Side-chain swaps in a minibinder against an InsA zinc ribbon protein

An arginine, long, flexible and positively charged, stands at one edge of the site studied here. The target was a bacterial InsA N-terminal zinc ribbon domain-containing protein, possibly one domain of it, and the site was a largely helical patch of leucine, isoleucine and valine side chains bordered by charged residues.

Target sequence: MENQKCQNKCPRCQSEEVVKNGHIHNGKQRYICKQCGRQFVKDPQNKPVSDEQKALIDKLLLEKIPLAGIARVVGVSERWLQNYVNVVYDK

Starting binder, 84 residues: SNRDFLEMARNLIRNALNAARNRRYSREELEDIRRILDILFDTAERVEEESEEDTEEIYREARRYYRRGRRIVERKLREIEESQ

Structure prediction before any mutation:
């Protein structure tokens, strides 16, 4: 059993029928789901922020710790964290 | 899982310890690191209390990093107070 084969699933329908579909303008590999046609970007070399990490970030934000401090300790960029706050908290 | 969550908390506590040890920070930044340490370790304690198995070693590592980080931050805060 090879764990690498199950890394790419369609984010819409969860199908594993995903193939490479060129690159977006920043060079990252784009994929398309053969089942539903959804196009998305997934870079296996970039690790997504895990649900556990997000939960801990949420607790730190709730305690009003400055973004710079959170980003530094958690190991995410300030840009990523700013965007996360904007999406989750609407400013 | 509780194990994955404890591992993440331990890792972030270690990061906070390393930040406190390896960089020069203002009083306010050190107080923020102290709060981060306290919040992360409090969370780890609660998860350990609810854990079913095999998390005691991870929790002890988190506690060790937390205690060490707390000592470093408290020492540096005292040094700033004494330099004023």
């Amino acid at each position: 059993m090879e764990n690498q084969k199950c890394q790419n699933k369609c984010p819409r329908c969860q199908s594993e029928e995903v193939v490479k579909n060129g690159h977006i303008h920043n060079g990252k590999q784009r994929y398309i789901c053969k089942q539903c046609g959804r196009q998305f970007v997934k870079d296996p070399q970039n690790k997504p922020v895990s649900d556990e990490q997000k939960a801990l970030i949420d607790k730190l934000l709730l305690e009003k710790i400055p973004l710079a401090g959170i980003a530094r300790v958690v190991g995410v960029s300030e840009r990523w964290l700013q965007n996360y706050v904007n999406v989750v908290y609407d400013k | 899982s509780n194990r994955d969550f404890l591992e993440m908390a331990r890792n972030l506590i270690r990061n906070a310890l390393n930040a406190a040890r390896n960089r020069r920070y203002s009083r306010e930044e050190l107080e923020d690191i102290r709060r981060i340490l306290d919040i992360l370790f409090d969370t780890a304690e609660r998860v350990e209390e609810e854990s079913e198995e095999d998390t005691e070693e991870i929790y002890r590592e988190a506690r060790r990093y937390y205690r060490r980080g707390r000592r470093i931050v408290e020492r540096k805060l005292r040094e700033i107070e004494e330099s004023q």

All structures were modelled, and every effect on binding was a prediction drawn from them rather than a measurement. The starting binder laid its first and second helices across the site, with the loop between them near the target's R72. Each variant carried one swap in the binder and was compared with the incumbent, the best design up to that point.

1. A16D replaced a first-helix alanine that rested against the target's V73. The models gave reason to expect much weaker binding. No reliable placement on the target emerged, probably because a carboxylate pressed against a valine would lose its water without gaining a polar partner.

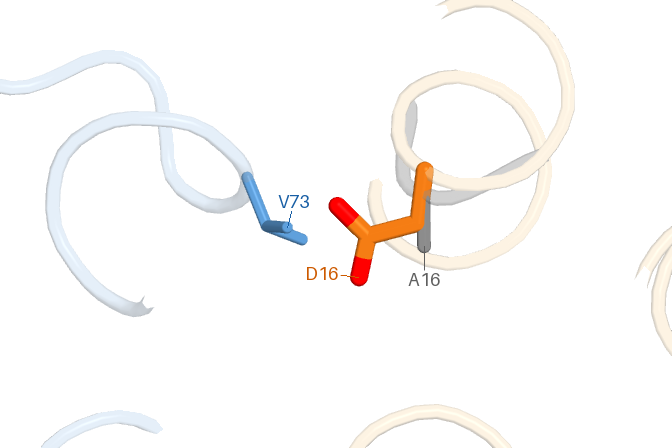
A16D near the target's V73, overlaid on the earlier pose, with the old side chain gray, the new one orange and target residues blue. Dashes in these pictures mark polar contacts in a single prediction; some don't hold up in repeat predictions, and the text doesn't count them.

2. I36V shortened a second-helix isoleucine that lay against the target's L60, I65 and V73. Introduced into the incumbent, it produced a large loss in predicted binding. The complex could no longer be modelled with confidence. Since valine is only one carbon smaller, this hydrophobic cluster seemed to need complete filling.

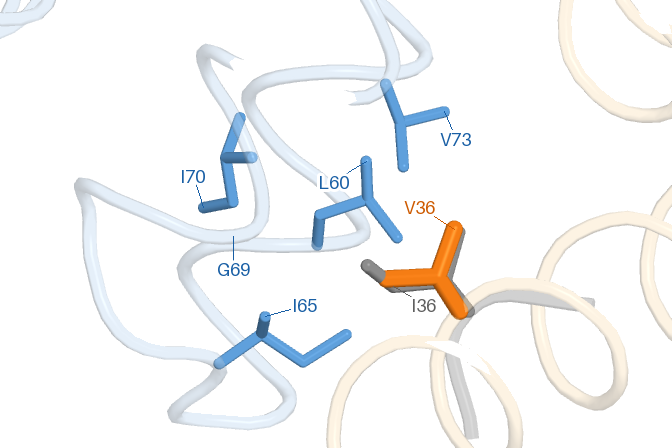
I36V with the target's L60, I65, G69, I70 and V73.

3. E29L changed a second-helix glutamate that only grazed the target's R72. Following the swap, the target was predicted to be bound about as well as by the incumbent. The leucine brushed the target's G69, and the binder's D32 gained contact with the target's I65. One marginal contact had apparently been traded for another, and the swap was not kept.

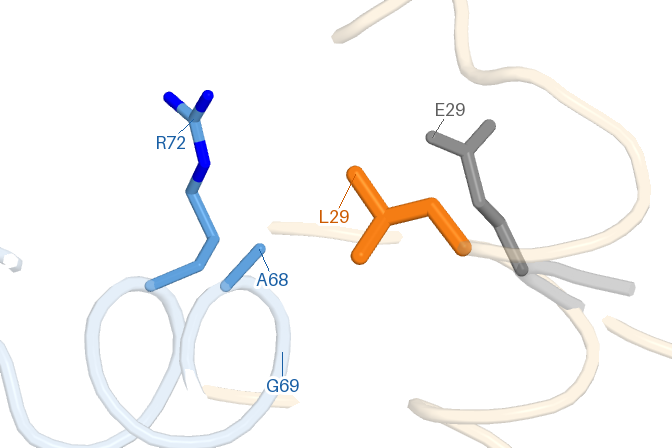
E29L with the target's A68, G69 and R72.

4. A9L enlarged a first-helix alanine that was in faint contact with the target's L56. In this variant, the modelled interaction was greatly weakened. No dependable binding arrangement was found. The light contact may have marked a tight space, in which leucine crowded either the target or the binder's own helices.

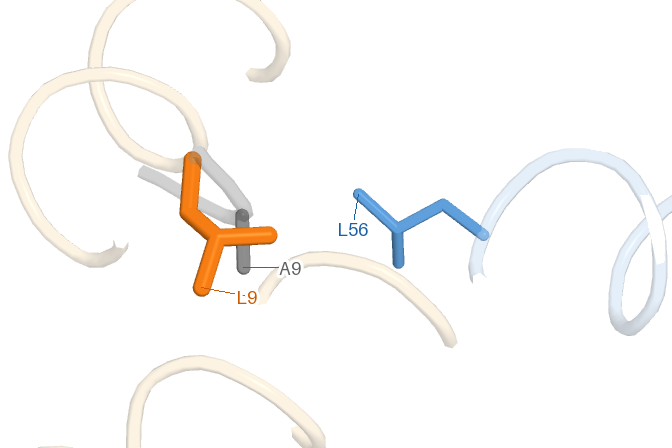
A9L beside the target's L56.

5. I36Q put a polar amide in place of the isoleucine touching the target's L60, I65 and V73. With it introduced, predicted affinity fell sharply. As with valine, the binder's placement became uncertain. Glutamine had the length but neither the shape nor the nonpolar surface of isoleucine, and the cluster probably offered it little hydrogen bonding.

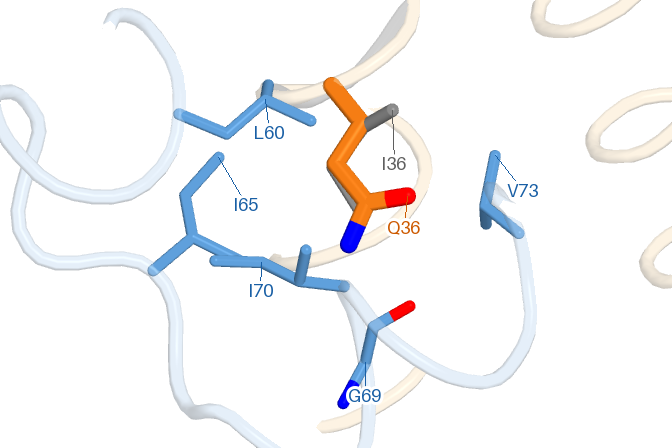
I36Q overlaid on the earlier pose, with the target's L60, I65, G69, I70 and V73.

6. Y25F removed the hydroxyl from a loop tyrosine that leaned on the target's R72. Set against the incumbent, the variant was about equal in computed binding. The phenylalanine ring still met R72, suggesting that the hydroxyl had contributed little. The tyrosine stayed.

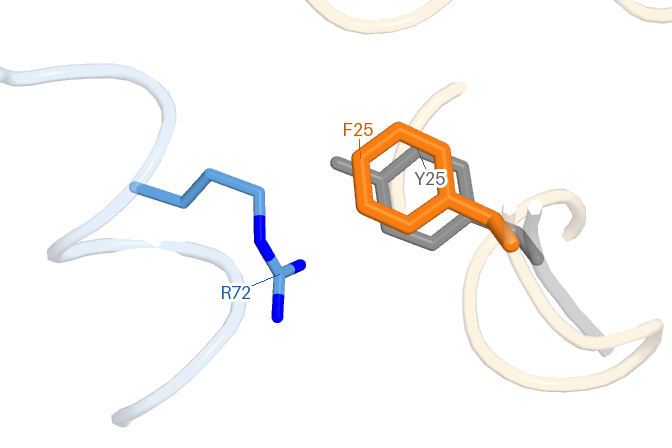
Y25F beside the target's R72.

7. F5W enlarged a first-helix phenylalanine that covered the target's E52, A55 and L56. There was reason to expect weaker binding from this swap. Tryptophan retained A55 and L56 but lost E52, and its broad, rigid ring system may have fitted poorly against the target helix.

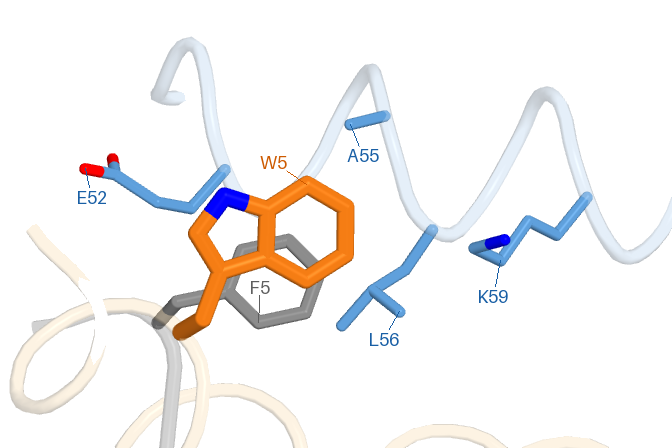
F5W with the target's E52, A55, L56 and K59.

8. L12K placed a lysine where a first-helix leucine had nestled against the target's L56 and V74. It produced a large loss in modelled binding. The variant had no well-defined position on the target, plausibly because the swap both removed close hydrophobic packing and forced a charge between nonpolar side chains.

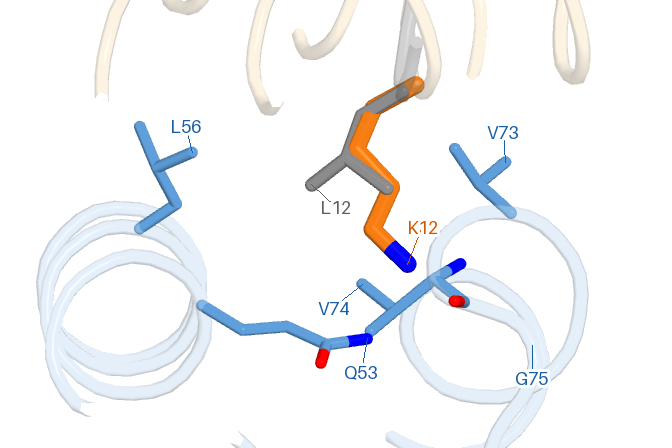
L12K overlaid on the earlier pose, with the target's Q53, L56, V73, V74 and G75.

9. T43K replaced a second-helix threonine in contact with the target's L56 and K59. Afterwards, the target was predicted to be bound far worse than by the incumbent. No trustworthy complex was obtained. Repulsion from K59 and crowding of L56 by the longer side chain were both possible causes.

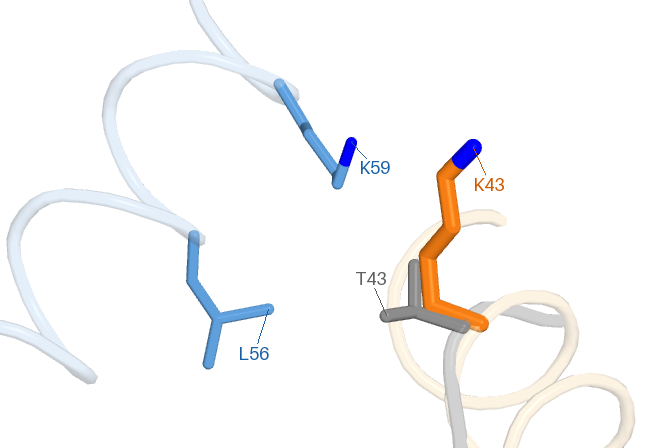
T43K with the target's L56 and K59.

10. N15M changed a first-helix asparagine that touched the target's V73 and hydrogen-bonded to its backbone. In this variant, the predicted interaction was weakened. Methionine met V74 instead, the hydrogen bond disappeared, and the binder's A16 lost contact with V73. That bond had probably held the helix in register, a role that nonpolar contact did not replace.

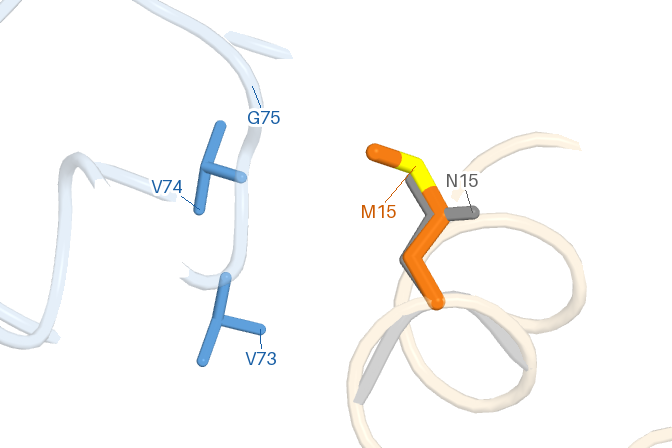
N15M with the target's V73, V74 and G75, the old binder overlaid on the new pose.

11. F5M put a flexible side chain in place of the ring lying on the target's E52, A55 and L56. With it introduced, computed affinity rose. Methionine kept E52 and L56 and gave up A55, so added contacts did not account for the gain. Taken with the tryptophan result, this suggested that a slender side chain settled here more easily than a bulky ring. The F5M variant became the incumbent.

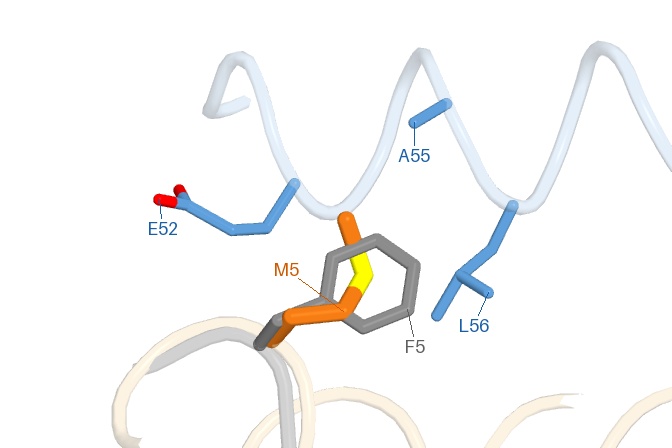
F5M with the target's E52, A55 and L56, the old binder overlaid on the new pose.

12. L40Y replaced a second-helix leucine that rested on the target's L56. Against the incumbent, predicted binding was essentially indistinguishable. Tyrosine touched L56 and L60 and hydrogen-bonded to the L56 backbone. Elsewhere, the target's I65 gained contact with the binder's D32 and lost it with I39. These changes may have offset one another, and the leucine was retained.

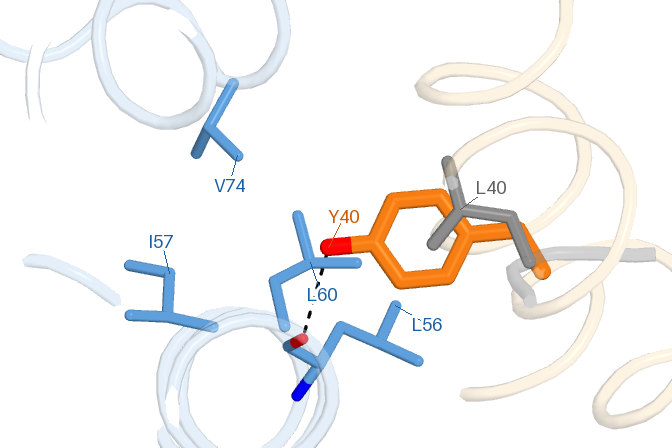
L40Y with the target's L56, I57, L60 and V74.

13. Y25L removed the aromatic ring from the loop position adjoining the target's R72. The models gave reason to expect stronger binding. Leucine made no lasting contact with the target, but the binder's A19 now lay against R72. Because phenylalanine had changed little, the likely benefit was the removal of the ring, which let the arginine settle nearer the first helix. Y25L joined F5M in the incumbent.

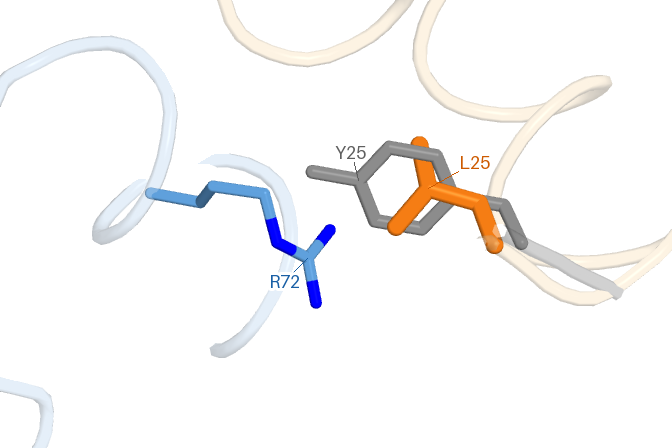
Y25L beside the target's R72.

14. I36F introduced an aromatic ring at the second-helix position facing the target's L60, I65 and V73. It produced a steep loss in predicted binding, and again no convincing complex formed. Smaller, polar and larger replacements had now all fared badly, implying a space closely matched to isoleucine.

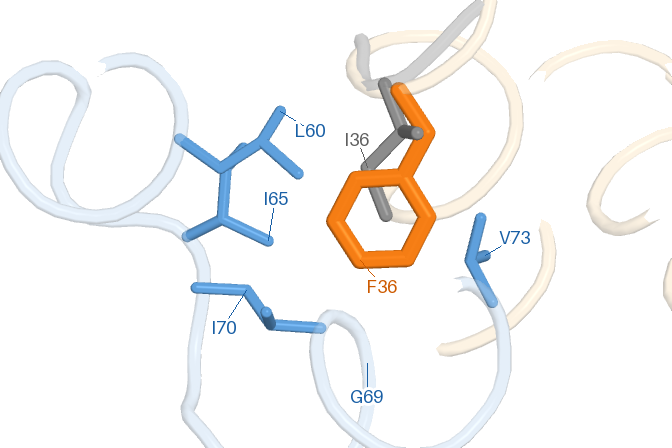
I36F overlaid on the earlier pose, with the target's L60, I65, G69, I70 and V73.

15. R23E reversed the charge of a loop arginine that lay against the target's R72, positive beside positive. Following the swap, the target was predicted to be bound better than by the incumbent. E23 formed a salt bridge with R72, while the binder's E29 came to rest on R72 and its I36 reached the target's G69. Turning repulsion into attraction probably drew this end of the interface together. R23E was carried forward with F5M and Y25L.

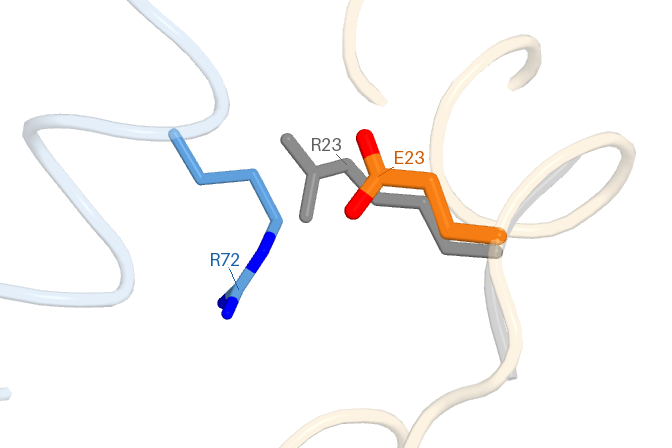
R23E beside the target's R72.

16. I33P placed a proline in the second helix, where isoleucine had only skimmed the target's R72. In this variant, the modelled interaction was severely weakened. Proline had no persistent target contact. The binder's E29 lost its packing on R72 and I36 lost G69, although E23 now lay on R72 and D32 on G69. Proline cannot donate a backbone hydrogen bond, so it probably distorted the helix and displaced its neighbours.

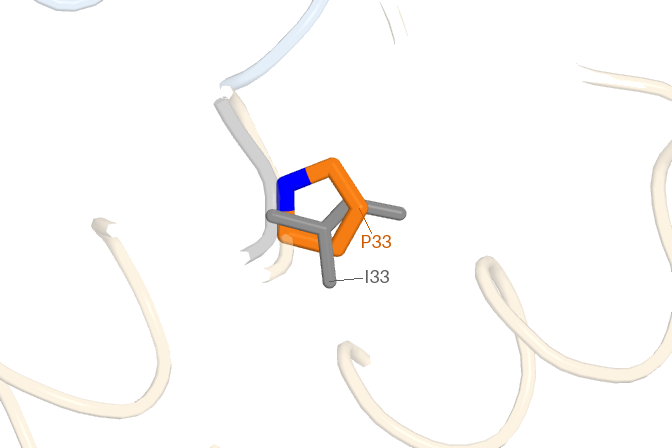
Close-up of I33P, the old binder overlaid on the new pose, with no target residue near enough to be drawn.

17. E29Y replaced the second-helix glutamate, which by now both touched the target's R72 and formed a salt bridge with it. With tyrosine introduced, predicted affinity fell. The ring contacted the target's A68, G69 and R72 and the residue hydrogen-bonded to the A68 backbone, but the salt bridge was gone, and the binder's R46 lay near the like-charged K59 of the target. The ion pair seemed to outweigh the added packing. This fitted the neutral result of E29L, which was tried before the pair had formed.

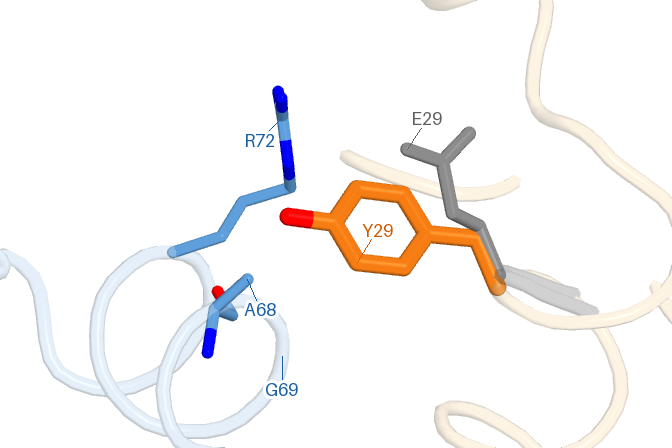
E29Y with the target's A68, G69 and R72.

The best design overall combined F5M, Y25L and R23E. Its predicted binding was far better than that of the starting binder, and its interface was modelled with confidence.

Final binder: SNRDMLEMARNLIRNALNAARNERLSREELEDIRRILDILFDTAERVEEESEEDTEEIYREARRYYRRGRRIVERKLREIEESQ

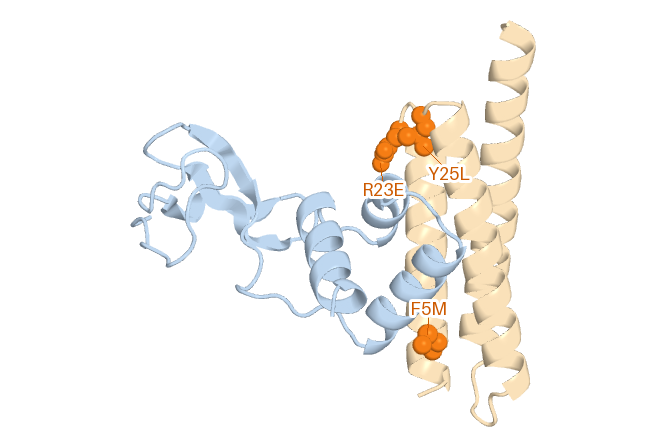
The final complex, with the target pale blue, the binder pale orange and the side chains that differ from the start as orange spheres.

The predictions favored a binder that covered the target's L56, L60, I65, V73 and V74 with closely fitted nonpolar side chains: isoleucine at binder position 36, leucine at 12, and small alanines at 9 and 16. At the margins they favored flexible methionine over a ring at 5, an asparagine at 15 to hydrogen-bond to the target's V73 backbone, and compact threonine over lysine at 43. Position 40 accepted either leucine or tyrosine. Around the target's R72, the preferred arrangement was glutamate at binder positions 23 and 29, with leucine rather than an aromatic residue at 25. The models disfavored charged or polar groups in the hydrophobic centre, changes of size at 36, added bulk at 9, positive charge facing the target's R72 or K59, and proline within the second helix.